The target is cytochrome C from Hyphomicrobiales.

Target sequence: MKRTVFVASLLALGVTAAIAQSDVVEQRQDLMKQMGAQTRPIGGMLRGQEPFDLAKVQAGLKVFADNSQKAATLFPENTKGVGDTEALPSIWENKPKFDTAMSKFNQDAKTALASIKDEASFKAEMPKVMQNCGACHNDFRKKS

Starting nanobody, numbered sequentially along the chain: EVQLVESGGGLVQAGGSLRLSCVASGIDGILFYMAWYRQPPGNERDWVATILGELIKYADSVKGRFTVSRDNAKNTLYLQMNSLEPEDTATYYCWDFFDDIWGQGTLVTVSS

A model of the two together, with the target as the first chain:
Amino acid sequence: MKRTVFVASLLALGVTAAIAQSDVVEQRQDLMKQMGAQTRPIGGMLRGQEPFDLAKVQAGLKVFADNSQKAATLFPENTKGVGDTEALPSIWENKPKFDTAMSKFNQDAKTALASIKDEASFKAEMPKVMQNCGACHNDFRKKS
Amino acid sequence: EVQLVESGGGLVQAGGSLRLSCVASGIDGILFYMAWYRQPPGNERDWVATILGELIKYADSVKGRFTVSRDNAKNTLYLQMNSLEPEDTATYYCWDFFDDIWGQGTLVTVSS
């Protein structure tokens, strides 16, 4: 009975740890999806497909700033290779570079949120934010 | 939908020049955020250059030799490659960020 309880407790702890790792992976994926969803309206405005809308730009930049800060904490070593097929091992192999890239993205988003006031400033400043997306994905996301 | 087609690759002697084209079809709007990559034989795909609005950036290995430009009226991205070296031998791809799509690539071979 005591040994069976210890085995069950160890199995329960192991299952709980696997669920917690899976939850972390799902959280970072959701944060990335939310940021990706903002790139469509921003891209539409930059491409000339849609009229400039400051409120949409500000909402997107706030998502970039909030989600980049939160997501930066969601790549602990014990989630390497867990359930996520798009995150490259290079994130963990060069964690300082990854952390720096996330911090730069957060800073650029905050700077742009403060500086973009009209269409002219949007066209001048948003590219500085958006270049972070491509640079990070090239180093740290699987190419499809 | 959106499709990218590269062309202009071929065999060239070291020191020569080539101009690659990437024609985009199905894009509604201008070519705003695009890049050139290359994949040397047996190696990973390497970044070459990016154009993003008015922002243009190059990999250190190609600065001063390669120039990116675009013609939005023709929906075409260009890569002018000058002073080619054997190390520039690769399949060259264009990439569109917003649609997250790649072309099929065009092979550049630089012989010594």

All structures and changes in binding described here are computed predictions, not measurements.

## Design 1: positions 52 and 57

With valine in place of Leu52 and glutamate in place of Lys57, the binder is predicted to bind more strongly. Both positions are in CDR2. The shorter valine still lies against target Pro127 and Gln131 but gives up Met130, while binder Leu55 gains contact with Pro127 and Lys128. Glu57 keeps the lysine's hydrogen bond to Gln131 and also packs against it.

The gain comes despite lost salt bridges from binder Asp96 and Asp100 to target Arg47 and Arg141, respectively. Both replacements carry forward and share the credit.

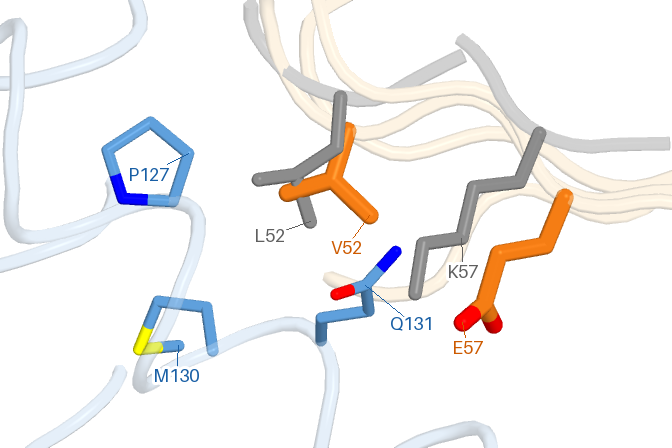
Valine in place of Leu52 and glutamate in place of Lys57 near target Pro127, Met130 and Gln131, with old side chains gray, new ones orange and target residues blue. The close-ups each come from a single predicted structure, whose polar contacts are dashed; the text goes by what most predictions agree on, which may be fewer bonds.

## Design 2: positions 29, 32, 52 and 55

Using glutamine in place of Gly29, leucine in place of Phe32, isoleucine in place of Val52 and tryptophan in place of Leu55 hurts predicted binding badly. Binder positions 32, 52 and 55 all lose target Pro127, and the bulky tryptophan sits against Gln131 and Ala135 instead. Gln29 reaches target Arg47, but its CDR1 neighbors lose backbone hydrogen bonds to Arg47 and Gln49. Uncovering the proline's nonpolar ring may be part of the cost. Design 1 remains the best design so far.

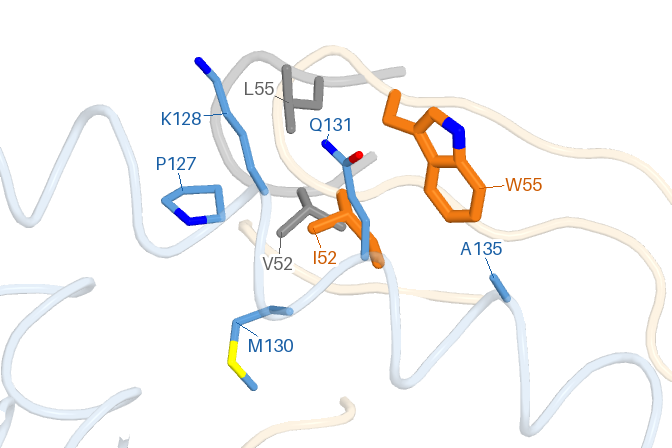
Isoleucine in place of Val52 and tryptophan in place of Leu55, with target Pro127, Lys128, Met130, Gln131 and Ala135.

## Design 3: positions 53 and 98

Predicted binding with leucine in place of Gly53 and tyrosine in place of Phe98 holds about level. The CDR2 glycine has no consistent contact, whereas leucine reaches target Leu46, Lys123 and Pro127. In CDR3, Tyr98 keeps Gly43 and Arg47, leaves Met130, and adds packing and hydrogen bonds with Arg40.

Binder Phe32 loses Pro127 and Tyr37 loses Lys143, which may offset the additions. Neither replacement is kept at this point.

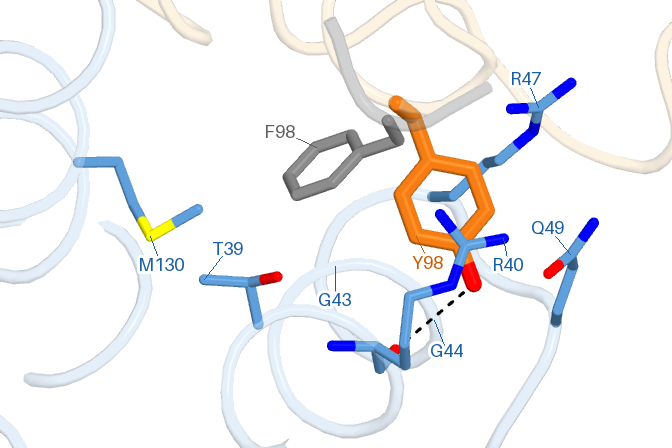
Tyrosine in place of Phe98, with target Thr39, Arg40, Gly43, Arg47 and Met130.

## Design 4: positions 33, 50, 53 and 98

Let's talk about tryptophan in place of Tyr33, proline in place of Thr50, leucine in place of Gly53 and tyrosine in place of Phe98. Together they help predicted binding. In CDR1, Tyr33 hydrogen-bonds to the target backbone at Met130 and Gly134. Tryptophan gives up those bonds but spreads its larger ring across Thr39, Met130 and Cys133. Position 50, previously without a stable contact, gains a backbone hydrogen bond with target Gln131.

Leu53 and Tyr98 make the same contacts as in design 3, so the improvement over that design comes from adding Trp33, Pro50 or both. All four carry forward.

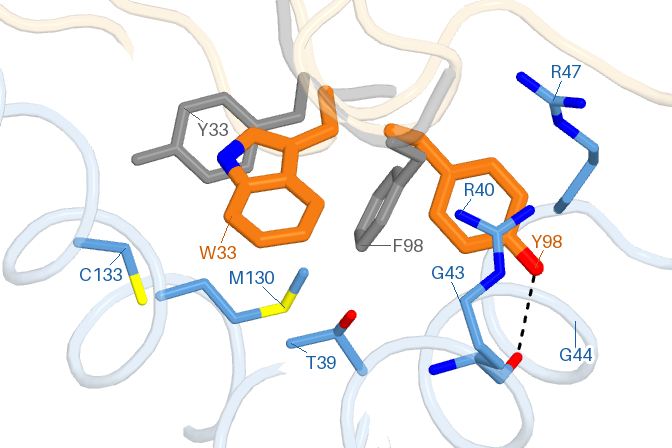
Tyrosine in place of Phe98 and tryptophan in place of Tyr33, with target Thr39, Arg40, Gly43, Arg47, Met130 and Cys133.

## Design 5: positions 33, 50, 97 and 98

Quick pass on phenylalanine in place of Trp33, threonine in place of Pro50, lysine in place of Phe97 and phenylalanine in place of Tyr98: the set seems to hurt predicted binding. The smaller ring at 33 reaches only target Met130. Lys97 merely grazes the surface where phenylalanine covers Cys133 and Gly134, and Phe98 lacks the hydrogen bonds to Arg40. Thr50 keeps the bond with Gln131, but two framework hydrogen bonds to target Asn138 disappear.

Thinner aromatic coverage is a plausible cause. Design 4 stays the best design so far.

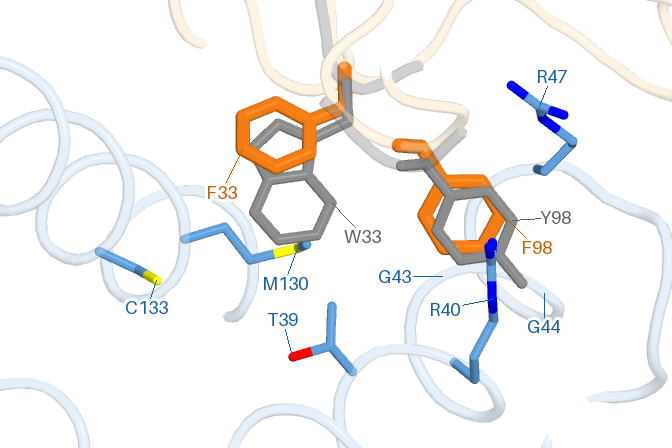
Phenylalanine in place of both Tyr98 and Trp33, with target Thr39, Arg40, Gly43, Arg47, Met130 and Cys133.

## Design 6: positions 33 and 57

With phenylalanine in place of Trp33 and lysine in place of Glu57, the binder is expected to bind far more weakly. No reliable complex emerges, so there are no new contacts to inspect. The pair shrinks the ring spanning target Thr39, Met130 and Cys133 and reverses the charge beside Gln131. Either could matter, and both are dropped.

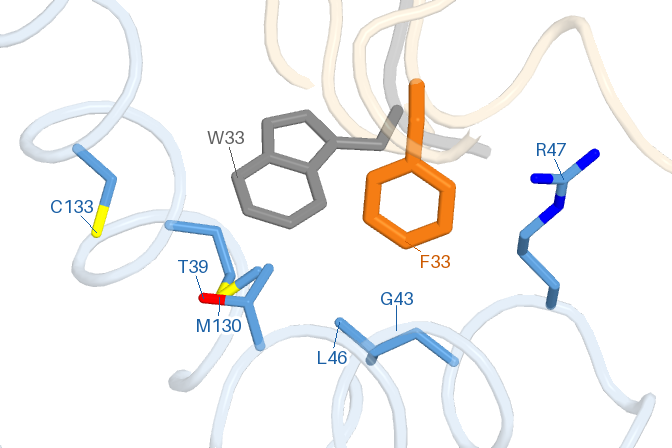
Phenylalanine in place of Trp33, with target Thr39, Met130 and Cys133.

## Design 7: positions 57 and 97

The change to valine in place of Glu57 and tyrosine in place of Phe97 hurts predicted binding severely. The binder's placement is again uncertain. Valine removes the charge and reach of the side chain against target Gln131, while tyrosine adds a hydroxyl to a ring resting on Cys133 and Gly134. That spot may lack room for it, but the two effects cannot be separated. Design 4 stands.

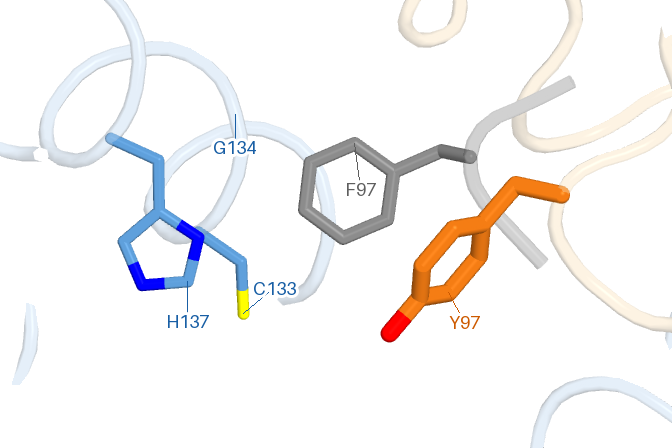
Tyrosine in place of Phe97, with target Cys133, Gly134 and His137.

## Design 8: positions 96 and 98

Predicted binding with asparagine in place of Asp96 and tryptophan in place of Tyr98 worsens sharply, leaving no dependable bound structure. In design 4, Asp96 forms a salt bridge with target Arg47, which neutral asparagine cannot do. Tryptophan lacks the tyrosine's hydroxyl and may be too wide for its seat among Arg40, Gly43 and Arg47. Neither is kept.

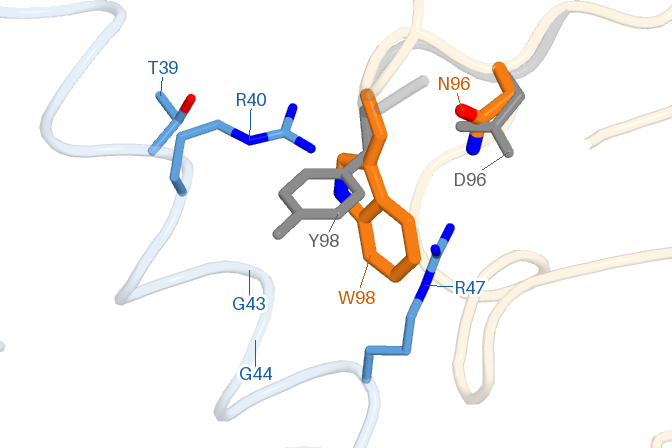
Tryptophan in place of Tyr98 and asparagine in place of Asp96, laid onto the earlier design's pose near target Arg40, Gly43 and Arg47.

## Design 9: positions 32 and 96

Consider glutamate in place of Phe32 and glutamate in place of Asp96. They do great harm to predicted binding, and no trustworthy pose remains. Phe32 covers target Gly43, Leu46 and Arg47. Although an acid near arginine sounds attractive, a carboxylate is probably a poor cover for the glycine and leucine. Glu96 keeps its charge but lengthens Arg47's salt-bridge partner. Both are discarded.

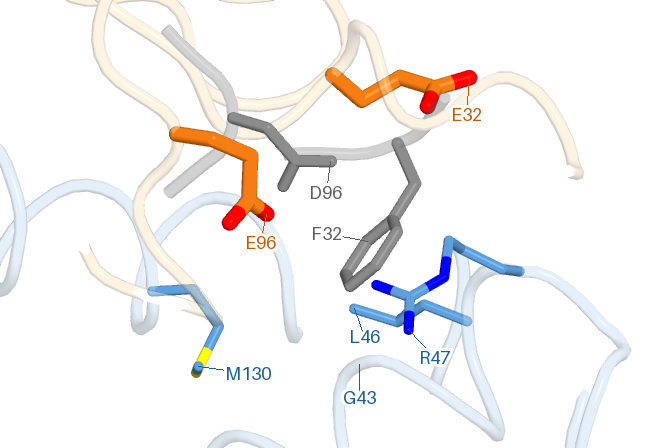
Glutamate in place of both Phe32 and Asp96, with target Gly43, Leu46, Arg47 and Met130.

## Design 10: positions 28 and 32

A quick look at histidine in place of Asp28 and glutamate in place of Phe32: predicted binding seems to suffer heavily. Asp28 packs against target Gln49 and shares a backbone hydrogen bond with it, but the variant cannot be placed well enough to follow those contacts. Glu32 is common to this design and the previous one, making it the likelier culprit, though it never appears alone. Design 4 remains the best design so far.

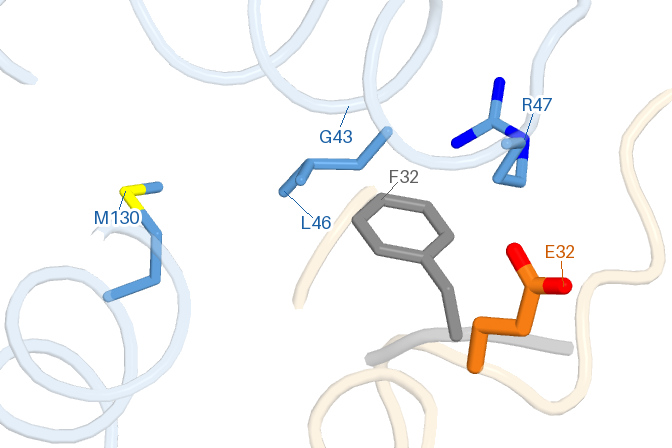
Glutamate in place of Phe32, with target Gly43, Leu46, Arg47 and Met130.

## Design 11: positions 33 and 57

With tyrosine in place of Trp33 and histidine in place of Glu57, the binder is predicted to bind much more weakly. Tyr33 keeps target Met130 and hydrogen-bonds to the backbone of Gln131 and Gly134, but leaves Thr39 and Cys133. His57 hardly reaches Gln131, and binder Trp47 and Pro50 lose their backbone hydrogen bonds with the target. The new polar contacts apparently cannot make up for these losses, and the pair is dropped.

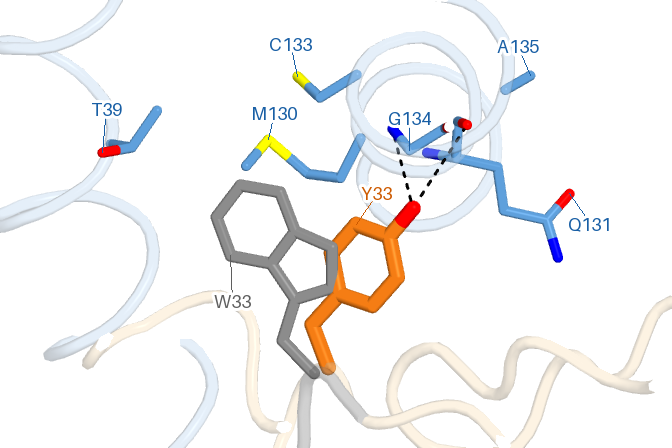
Tyrosine in place of Trp33, with target Thr39, Met130, Gln131, Cys133 and Gly134.

## Design 12: positions 53 and 98

Going back to glycine in place of Leu53 and phenylalanine in place of Tyr98 hurts predicted binding greatly. Glycine vacates the patch formed by target Leu46, Lys123 and Pro127, while Phe98 loses Arg40 and returns to Met130.

Leu53 and Tyr98 make little difference in design 3, yet removing them here is costly. Their value seems to depend on Trp33, Pro50 or both. Perhaps Trp33 covers Met130 well enough that position 98 is better used at Arg40. Design 4 is retained.

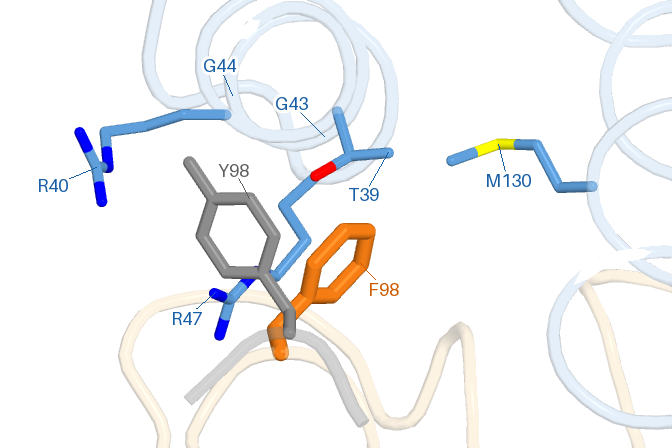
Phenylalanine in place of Tyr98, with target Thr39, Arg40, Gly43, Arg47 and Met130.

## Design 13: positions 30 and 100

Predicted binding with lysine in place of Ile30 and glutamate in place of Asp100 improves. Lys30 in CDR1 still packs against target Arg47 but loses the isoleucine's backbone hydrogen bonds, and neither acid at CDR3 position 100 has a lasting target contact. Binder Asp28 and Arg45 gain backbone hydrogen bonds with target Arg47 and Lys143, respectively, while the Asp96 salt bridge goes.

These contacts do not readily explain the gain. Both replacements carry forward into the new best design so far.

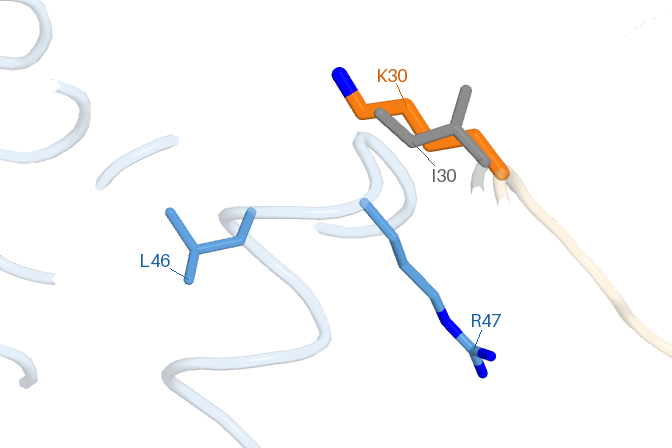
Lysine in place of Ile30, with target Leu46 and Arg47.

## Design 14: positions 30 and 32

Now take threonine in place of Lys30 and tyrosine in place of Phe32. They hurt predicted binding. Thr30 trades packing on target Arg47 for hydrogen bonds to its backbone, and Tyr32 touches the same three residues as phenylalanine. The Asp96 salt bridge returns, but binder Asp28 loses its bond with Arg47 and Tyr98 loses one with Arg40. With gains and losses mixed, the cause is unclear. Design 13 stays.

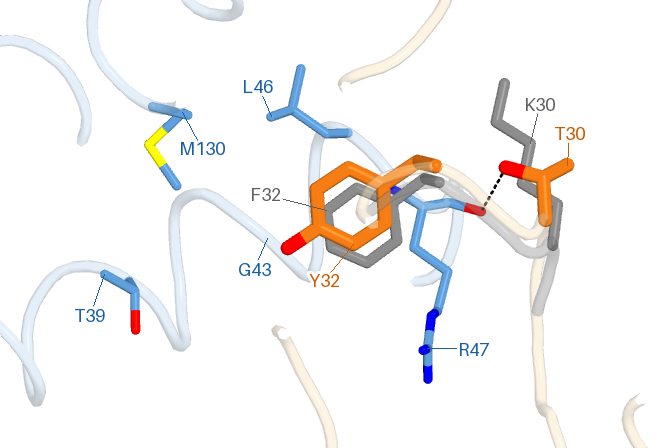
Tyrosine in place of Phe32 and threonine in place of Lys30, with target Gly43, Leu46 and Arg47.

## Design 15: positions 57 and 98

Quick pass on lysine in place of Glu57 and phenylalanine in place of Tyr98: predicted binding seems to fall a long way. Lys57 still lies against target Gln131, but brings its positive charge close to target Lys104. Repulsion there could help explain why glutamate suits this position. Phe98 keeps the packing on Arg40, Gly43 and Arg47 without the hydrogen bonds to Arg40. Both replacements are dropped.

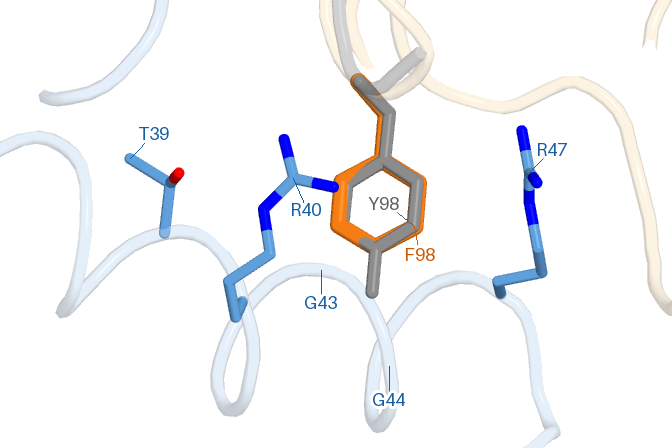
Phenylalanine in place of Tyr98, with target Arg40, Gly43 and Arg47.

## Design 16: positions 50 and 98

With threonine in place of Pro50 and glutamine in place of Tyr98, the binder is expected to bind far more weakly. Threonine reproduces the proline's contacts with target Gln131, so suspicion falls mainly on position 98. Glutamine hydrogen-bonds to Thr39 and Arg47, but loses the ring's packing and its hold on Arg40. Framework contacts with target Lys143 also vanish. Polarity alone seems a poor substitute for tyrosine, and neither replacement is kept.

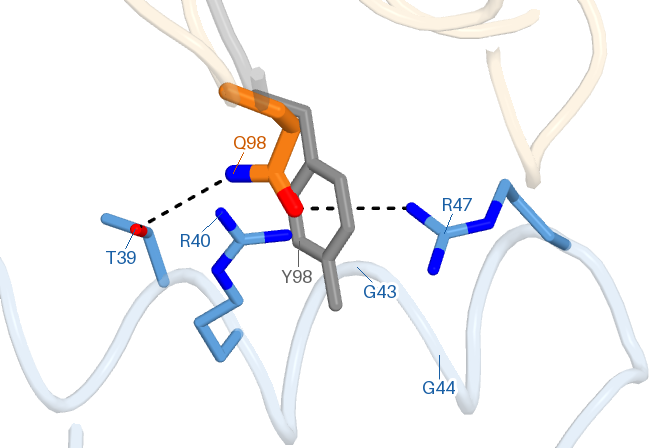
Glutamine in place of Tyr98, with target Thr39, Arg40, Gly43 and Arg47.

## What the predictions favor

Design 13 is the best overall, with a confidently modelled interface and much stronger predicted binding than the starting nanobody.

Final sequence: EVQLVESGGGLVQAGGSLRLSCVASGIDGKLFWMAWYRQPPGNERDWVAPIVLELIEYADSVKGRFTVSRDNAKNTLYLQMNSLEPEDTATYYCWDFYDEIWGQGTLVTVSS

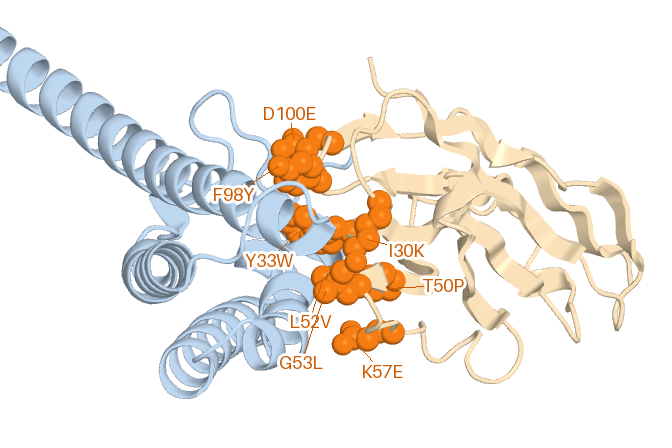
The whole final complex, with the target pale blue, the binder pale orange and side chains that differ from the start as orange spheres.

The predictions favor aromatic cover over the target's helices: binder Phe32 on Gly43, Leu46 and Arg47, Trp33 across Thr39, Met130 and Cys133, and Phe97 over Gly134. Position 98 appears to want tyrosine, which combines ring packing with hydrogen bonds to target Arg40.

In CDR2, they favor aliphatic Val52, Leu53 and Leu55 around target Pro127, with Pro50 and acidic Glu57 beside Gln131. At the edges, binder Asp28 and Lys30 meet target Arg47, while framework Tyr37, Arg45, Asp46 and Trp47 hold the stretch from Gly134 to Lys143.

They argue against a charge at binder position 32, a smaller ring at 33, lysine at 57, and losing the ring or hydroxyl at 98, although each was tried only alongside other replacements. The Asp96 salt bridge to target Arg47 appears dispensable, and extra hydrogen bonds are probably not worth giving up broad packing.